The target is an antirestriction protein with this sequence: MERYDLSEARIYVGTYAKYNEGSLRGKWIDLSECYDQDEFMEVCHELHQDEEEPELMFQDWENIPEELIDEGHLDSNFFELRDELENLDGMNVSAFWIWVENTGKDLTESVYYLMRQFNSAFVGRYVNKEEFAREIVSMEHELSEFAERYFDYDKYADELFDEGYWFESGYVFRDE

The starting design is a 72-residue minibinder: MTREELYDEIAEIALEFVENGEDEADFAEEMKKRYPELSVRQAFQAYRLMKEYLEKGDPEAALEKAREAVGR

The predicted pose of the binder on its target:
Amino acid sequence: MERYDLSEARIYVGTYAKYNEGSLRGKWIDLSECYDQDEFMEVCHELHQDEEEPELMFQDWENIPEELIDEGHLDSNFFELRDELENLDGMNVSAFWIWVENTGKDLTESVYYLMRQFNSAFVGRYVNKEEFAREIVSMEHELSEFAERYFDYDKYADELFDEGYWFESGYVFRDE
Amino acid sequence: MTREELYDEIAEIALEFVENGEDEADFAEEMKKRYPELSVRQAFQAYRLMKEYLEKGDPEAALEKAREAVGR
Repeated sequence: MERYDLSEARIYVGTYAKYNEGSLRGKWIDLSECYDQDEFMEVCHELHQDEEEPELMFQDWENIPEELIDEGHLDSNFFELRDELENLDGMNVSAFWIWVENTGKDLTESVYYLMRQFNSAFVGRYVNKEEFAREIVSMEHELSEFAERYFDYDKYADELFDEGYWFESGYVFRDE
Repeated sequence: MTREELYDEIAEIALEFVENGEDEADFAEEMKKRYPELSVRQAFQAYRLMKEYLEKGDPEAALEKAREAVGR
């Protein structure tokens, strides 16, 4: 489940001067075409080069987390996060957003620490909690055939997810 | 005019602009003239939701979604 596709992020860029005159002359700028925030700002100033010192007004946007943007500012963490998520495969991008939503992470803090925390927390994808429990048992415990036949994997899964782990949409994470 | 009647009126104007092929900036400029308390984002979002659902062939949903955007 992917809440944002940062590769499709865009901003409608006008100016306060034009707005105050009743004009919404501006343009949707695709952030995928901008290398970083400096290039984005350069594109915005070129768009409004009819003004000597344009005061940019971000009048709408798409596919940008709300904490990274408002009417007057785009947080440069957007570009760092975009670049980091491009290095993940699609499943891990979905896991990342689930993790952010469930743990309430602040996207305006260090992207480096955010990604380290995510990589430390994310375990993998499992059909259900019992499958995760079975894998833990197989990797960390050598049960006899007799013990395995009577082992209560459902109860063990409950204990794992009561303390140490959590599960959402098929993704397993370590508690932090 | 009630707040509900106002939202319905703005949504119907959005419908007219989309159907006439007028763009969202033109719609939002008109909304700022008539309803200066309406934010640019509310107007832009109402227009885009109207256009999206009309393209899906669901005009009742288009009006509902545009009205919801105006009322945010």

The site combines strand residues of the target (Arg10, Tyr12, Trp28, Met57 and Gln59 to Glu62), its loop from Gly22 to Arg25, and its helical Tyr19 and Glu66. It offers aromatic and aliphatic surface beside an acidic patch, and the binder meets it with helices 2 and 3. Each candidate is made from, and compared with, the best design so far, called the template. All structures and binding outcomes here come from computation; none has been measured.

## Candidate 1: position 48

The change p.Arg48Gly alters a helix 3 arginine that forms salt bridges with the target's Asp60 and Glu62, rests against Trp28 and lies near the like-charged Arg10. We expect it to weaken binding greatly. No reliable pose emerges, plausibly because glycine gives up both charge and packing and also loosens helices.

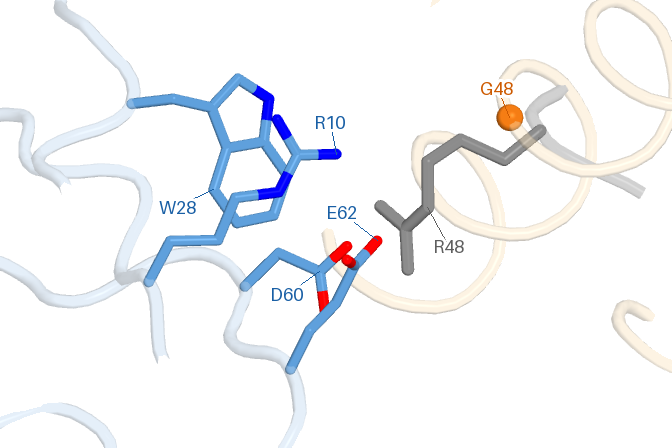
The change p.Arg48Gly, with the old side chain in grey, the new residue in orange and the target's Arg10, Trp28, Asp60 and Glu62 in blue. The close-ups each come from a single predicted structure, whose polar contacts are dashed; only those that persist from model to model count as bonds in the text.

## Candidate 2: positions 40 and 45

In p.Val40Met + p.Gln45Tyr, both on helix 3, the valine sits against the target's Tyr19, Leu24 and Gln59, while the glutamine only grazes Asp60. Under this variant, interaction is predicted to be strongly disfavoured. The binder cannot be placed with confidence. Either larger side chain might crowd the interface.

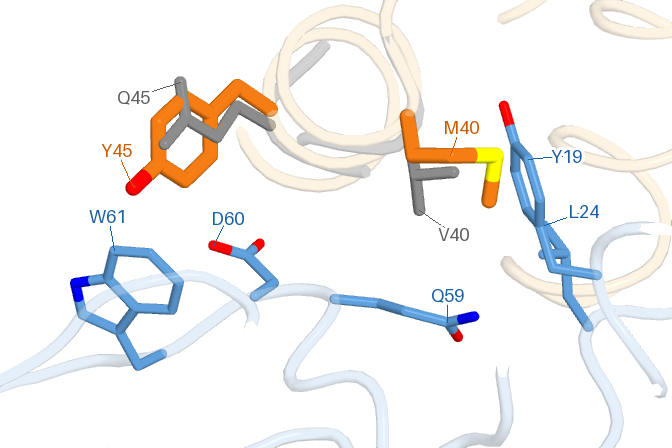
The changes p.Val40Met + p.Gln45Tyr, overlaid on the template's pose near target Tyr19, Leu24, Gln59 and Asp60.

## Candidate 3: positions 40 and 41

The pair p.Val40Ile + p.Arg41Lys alters the same valine and its neighbour, which lies against the target's Asp60 and Trp61 and forms salt bridges with Asp60 and Glu66. Our calculations indicate that it heavily disfavours complex formation. Conservative as the changes look, the pose becomes uncertain. Isoleucine may be too large, or lysine may be unable to span two carboxylates as arginine does.

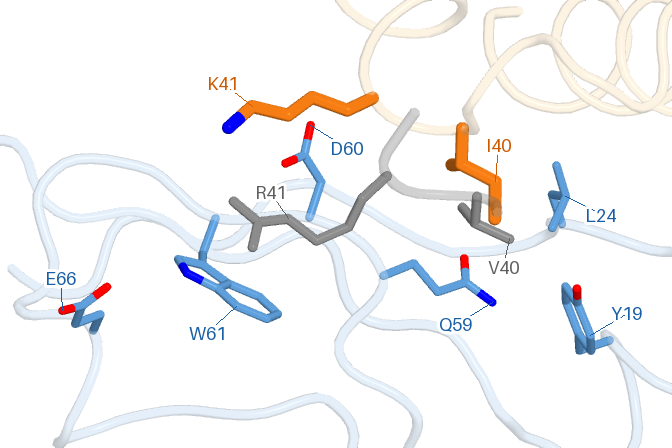
The changes p.Val40Ile + p.Arg41Lys beside target Tyr19, Leu24, Asp60, Trp61 and Glu66.

## Candidate 4: position 45

The change p.Gln45Ala shortens the glutamine that brushes the target's Asp60. For this candidate, predicted binding is lower. Alanine makes no lasting contact, and packing is lost between binder Val40 and target Gln59, and between binder Arg48 and target Glu62. In this template, the change may slightly shift how helix 3 sits.

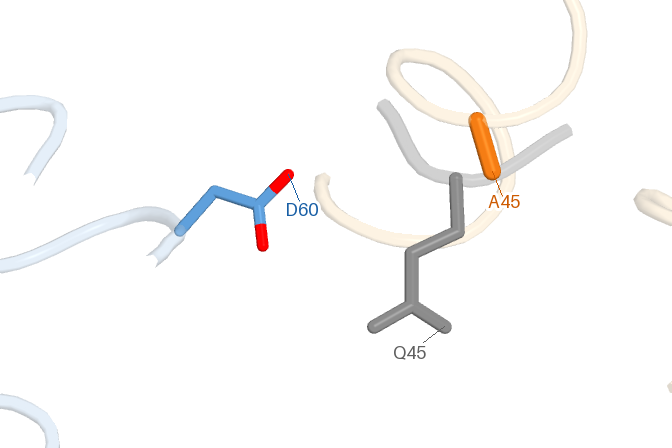
The change p.Gln45Ala beside target Asp60.

## Candidate 5: position 44

With p.Phe44Met, a flexible chain replaces the helix 3 ring that packs against the target's Tyr12 and Asp60. The expectation is that binding weakens. The model settles on no dependable pose, which suggests that, with these neighbours, the rigid ring helps seat the binder.

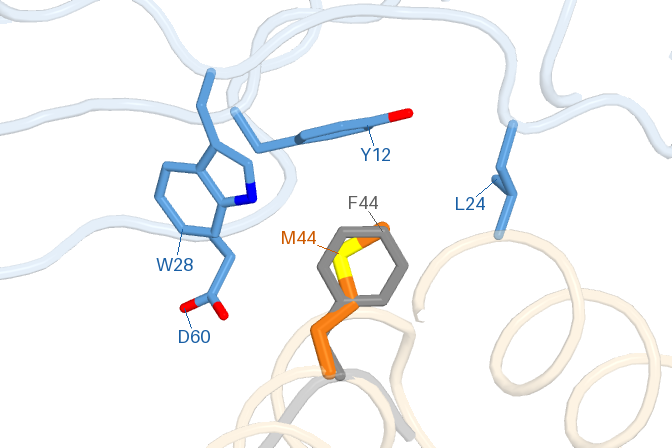
The change p.Phe44Met among target Tyr12, Leu24, Trp28 and Asp60.

## Candidate 6: positions 44 and 45

The pair p.Phe44Met + p.Gln45Ile replaces both that ring and the glutamine at the edge of target Asp60. Under this variant, modelled interaction is sharply disfavoured. The pose is again unresolved. Since the loss exceeds that with methionine alone, isoleucine probably adds a cost, perhaps because its branched side chain fits a helix poorly.

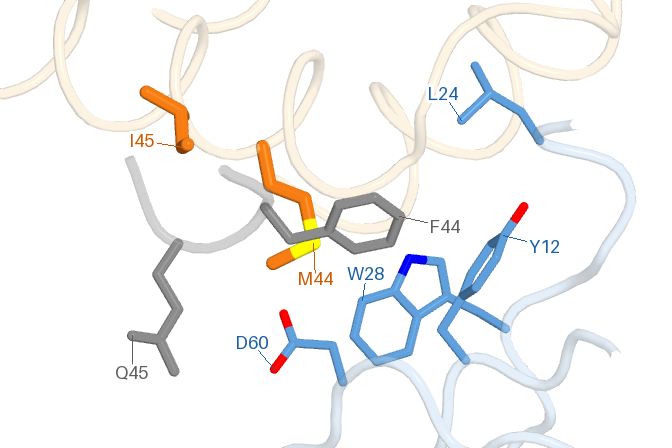
The changes p.Phe44Met + p.Gln45Ile near target Tyr12, Leu24, Trp28 and Asp60.

## Candidate 7: positions 40 and 48

In p.Val40Asn + p.Arg48His, the valine against the target's Tyr19 and Leu24 changes along with the arginine bridging Asp60 and Glu62. Calculations indicate that complex formation is strongly disfavoured. No trustworthy arrangement is found. Asparagine brings polarity to a hydrophobic patch, and histidine is short and mostly neutral, so either could be responsible.

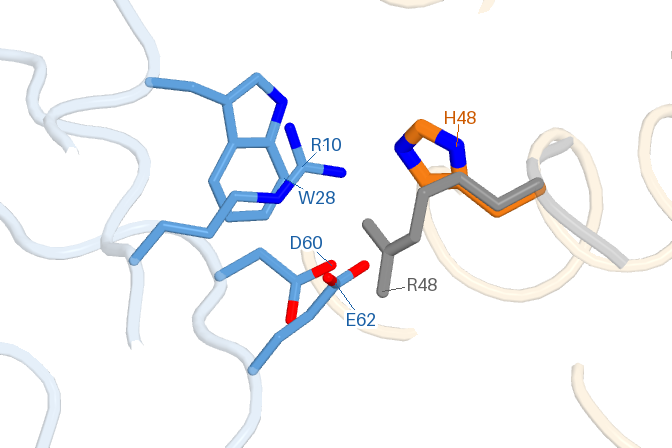
The change p.Arg48His, overlaid on the template's pose beside target Arg10, Trp28, Asp60 and Glu62.

## Candidate 8: position 44

The change p.Phe44Lys puts a positive charge in place of the ring lying against target Tyr12 and Asp60. Predicted binding is much lower, and the binder has no well-defined placement. Although an acid is nearby, this position seems to need nonpolar packing more than charge.

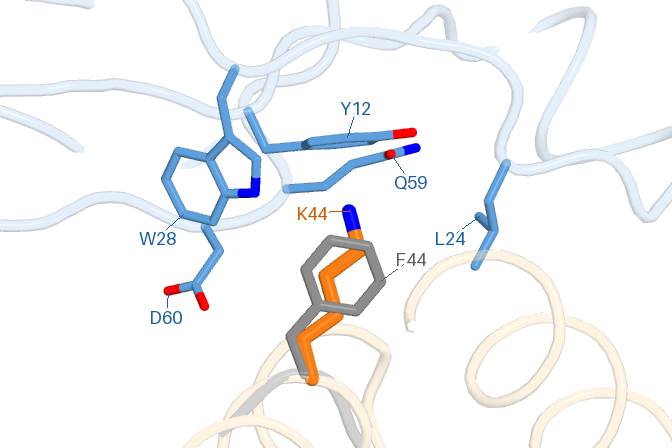
The change p.Phe44Lys, overlaid on the template's pose near target Tyr12, Leu24 and Asp60.

## Candidate 9: position 32

On helix 2, p.Lys32Leu replaces a lysine that leans on the target's Tyr19. We expect it to strengthen binding, and it becomes the template. Leucine itself only skims Tyr19, but binder Phe44 now also packs against target Leu24. The benefit may therefore be indirect, with leucine steadying the binder's helices or letting them settle closer.

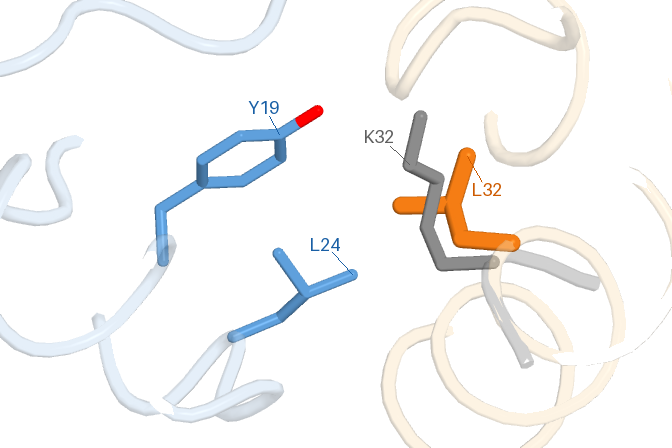
The change p.Lys32Leu beside target Tyr19 and Leu24.

## Candidate 10: positions 25 and 45

The pair p.Ala25Phe + p.Gln45Arg enlarges a helix 2 alanine lightly touching target Tyr12 and Leu24, and the glutamine near Asp60. Under this variant, interaction is predicted to be heavily disfavoured. No convincing complex forms in the model. There may be no room for a ring at 25, though the arginine could equally be at fault.

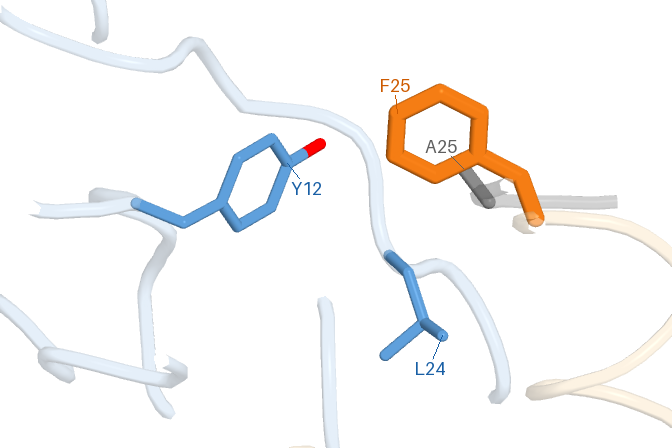
The change p.Ala25Phe beside target Tyr12 and Leu24.

## Candidate 11: positions 29 and 41

In p.Glu29Lys + p.Arg41Gln, the helix 2 glutamate packs against the target's Ser23 and Leu24 and hydrogen-bonds to the Leu24 backbone, while the arginine pairs with Asp60 and Glu66. Our calculations indicate that complex formation is greatly disfavoured. The pose is indeterminate, possibly because lysine cannot accept a hydrogen bond and glutamine cannot form salt bridges.

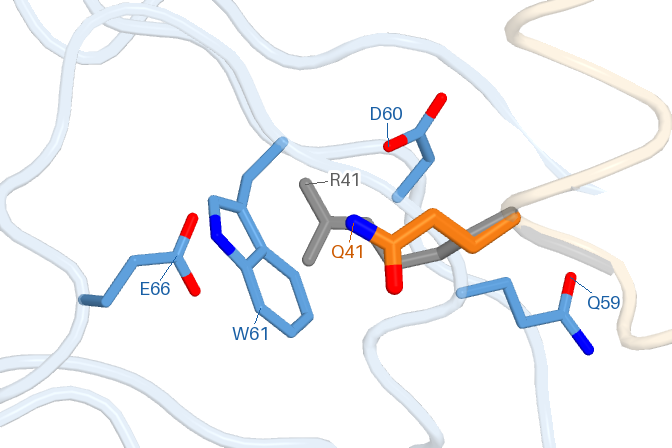
The change p.Arg41Gln, overlaid on the template's pose near target Asp60, Trp61 and Glu66.

## Candidate 12: position 44

The change p.Phe44Met returns on the Leu32 template, where the ring touches target Tyr12, Leu24 and Asp60. For this candidate, computed binding is lower. Methionine keeps only the Tyr12 contact, so it apparently fills the space less well in this setting.

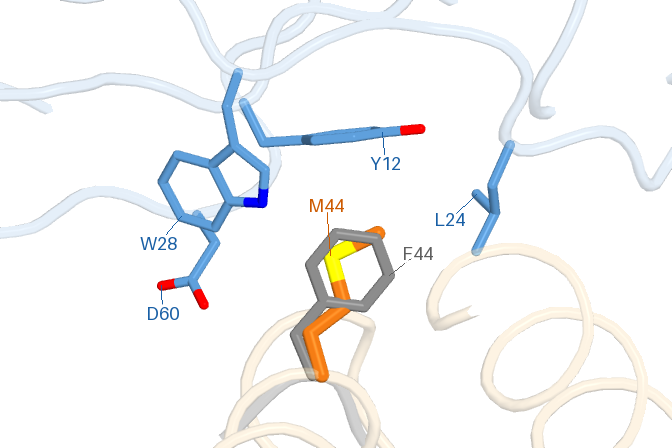
The change p.Phe44Met among target Tyr12, Leu24, Trp28 and Asp60.

## Candidate 13: positions 25 and 48

The pair p.Ala25Glu + p.Arg48Phe alters the alanine near target Tyr12 and Leu24, and the arginine that meets Trp28, Asp60 and Glu62. The expectation is that binding weakens markedly. The model offers no secure pose. Phenylalanine might pack against the tryptophan but cannot pair with the acids, and glutamate adds charge beside nonpolar surface.

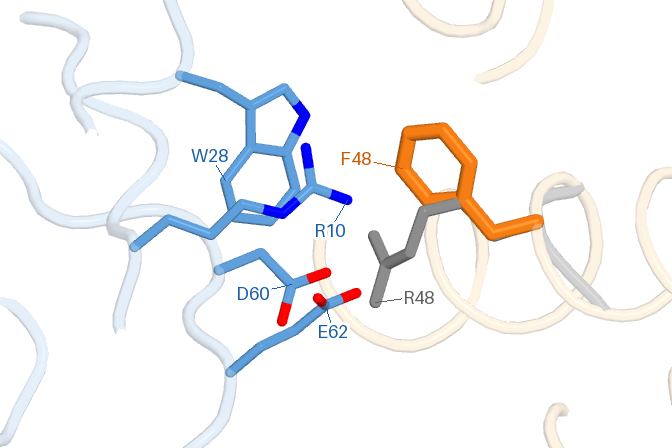
The change p.Arg48Phe, overlaid on the template's pose near target Trp28, Asp60 and Glu62.

## Candidate 14: positions 44 and 48

With p.Phe44Asp + p.Arg48Glu, acids replace the ring against target Tyr12, Leu24 and Asp60 and the arginine bridging Asp60 and Glu62. Under this variant, modelled interaction is strongly disfavoured. The binder finds no clear position, probably because the target's acids repel the new charges and the ring's packing is gone.

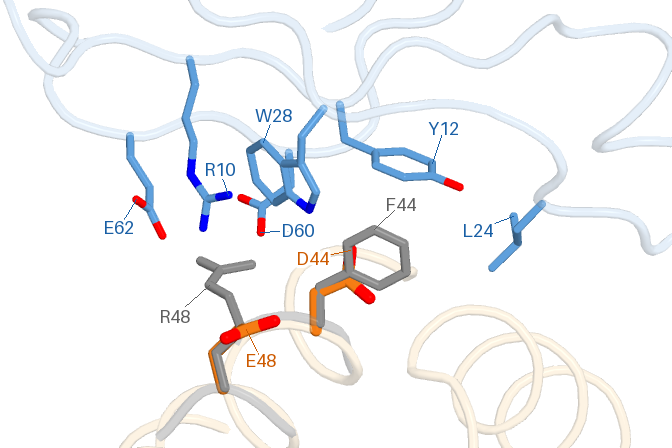
The changes p.Phe44Asp + p.Arg48Glu, overlaid on the template's pose near target Tyr12, Asp60 and Glu62.

## Candidate 15: positions 24 and 45

The pair p.Glu24Pro + p.Gln45Ala replaces a helix 2 glutamate hydrogen-bonded to target Trp28 and the glutamine grazing Asp60. Calculations indicate that it favours complex formation, and both changes are carried forward.

Proline makes no persistent contact, and alanine just reaches Asp60. Binder Arg41 and Phe44 gain packing against target Gln59, and binder Arg48 is no longer close to target Arg10, although binder Glu52 approaches the like-charged target Glu62. Removing an acid near the acidic patch may help, and proline is often tolerated at the start of a helix. Ala45 alone was unfavourable on an earlier template, but neither change is isolated on this one.

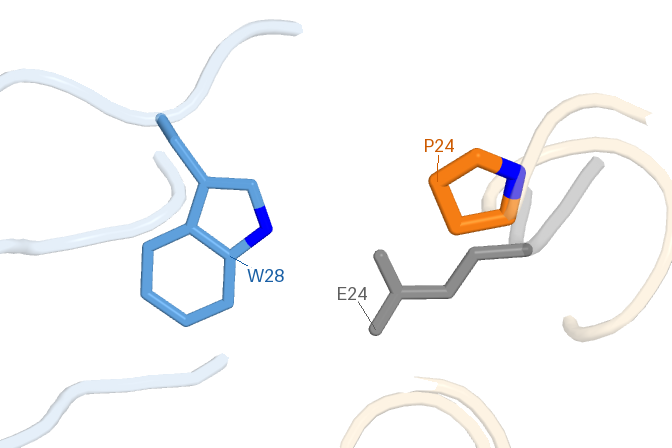
The change p.Glu24Pro beside target Trp28.

## Candidate 16: positions 25 and 44

In p.Ala25Asp + p.Phe44Tyr, the alanine rests on target Leu24, and the ring contacts Tyr12, Leu24, Gln59 and Asp60. Predicted binding is far lower. The pose cannot be trusted, and the cause could be either a carboxylate against leucine or a hydroxyl with no room.

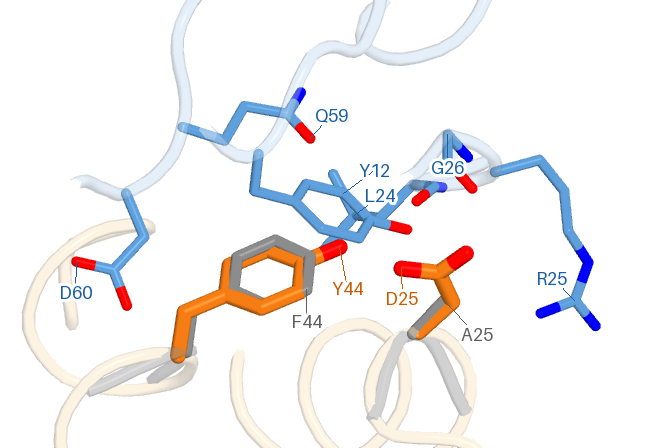
The changes p.Ala25Asp + p.Phe44Tyr, overlaid on the template's pose near target Tyr12, Leu24, Gln59 and Asp60.

## Candidate 17: positions 24 and 44

The pair p.Pro24Gln + p.Phe44Met replaces the proline, which has no stable target contact, and the ring against target Tyr12, Leu24, Gln59 and Asp60. We expect it to strengthen binding, and it becomes the template.

Glutamine packs against target Trp28 and hydrogen-bonds to both Trp28 and Asp60. Methionine contacts Tyr12 and Asp60, while binder Arg41 loses its packing on target Gln59. Unlike the original glutamate, a neutral amide can donate a hydrogen bond to an aspartate, which may explain the gain. Methionine was unfavourable on earlier templates, so it may be merely tolerated here or may suit its new neighbours.

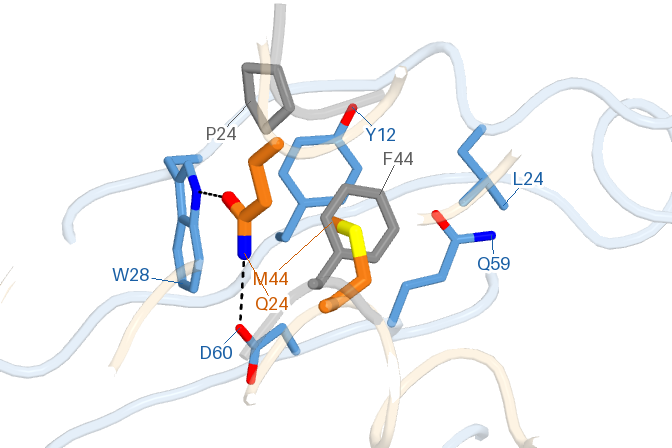
The changes p.Pro24Gln + p.Phe44Met among target Tyr12, Trp28, Gln59 and Asp60.

## Candidate 18: positions 28 and 72

The pair p.Ala28Ser + p.Arg72Trp alters a helix 2 alanine that skims target Leu24 and the terminal arginine, which makes no lasting contact. Under this variant, interaction is predicted to be essentially unaffected, and the template is retained. Serine touches Leu24 just as lightly and tryptophan stays unengaged, consistent with both positions being peripheral.

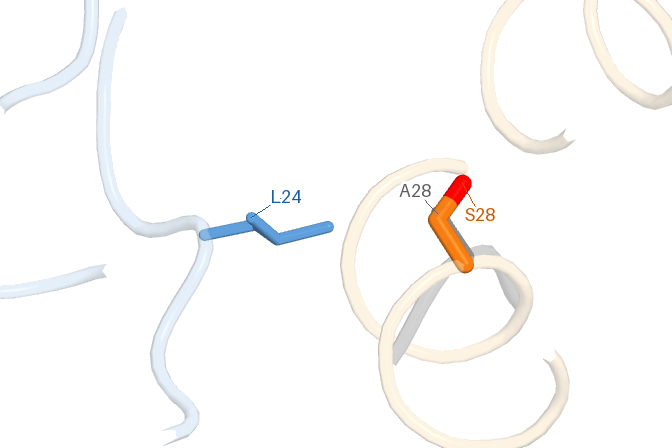
The change p.Ala28Ser beside target Leu24.

## The resulting design

Candidate 17 is the best overall, with a confidently modelled interface and predicted binding far better than at the start. It carries p.Glu24Gln + p.Lys32Leu + p.Phe44Met + p.Gln45Ala.

Its sequence is: MTREELYDEIAEIALEFVENGEDQADFAEEMLKRYPELSVRQAMAAYRLMKEYLEKGDPEAALEKAREAVGR

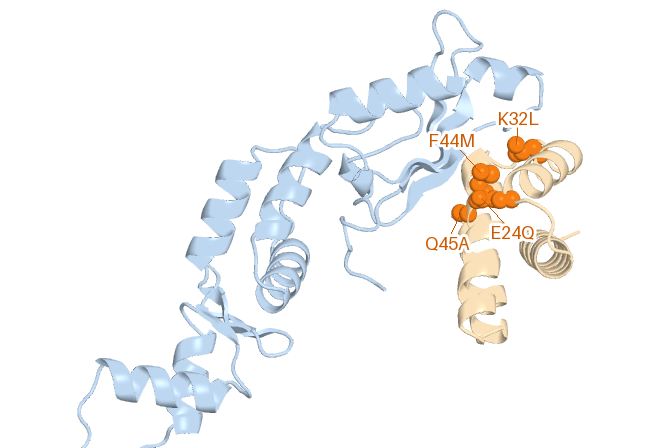
The final complex, with the target pale blue, the binder pale orange and side chains that differ from the start as orange spheres.

The predictions favour a binder that meets the target's acidic patch with two arginines: Arg41 for Asp60, Glu66 and Trp61, and Arg48 for Asp60, Glu62 and Trp28. Every candidate replacing either fares much worse, though only the loss of Arg48 is tested alone. At binder position 24, they favour a neutral amide that reaches the target's Trp28 and Asp60.

The target's Tyr12, Tyr19 and Leu24 appear to want closely fitted nonpolar partners. On the binder, that means compact Val40, small Ala25, and phenylalanine at 44, or methionine when Gln24 and Ala45 accompany it. Binder Glu29 holds the target's loop through a backbone hydrogen bond, and leucine is preferred to lysine at 32. The predictions argue against charge at 44 and shortening Arg48. From paired changes, they also caution against bulk or charge at 25, larger or polar residues at 40, and large side chains at 45.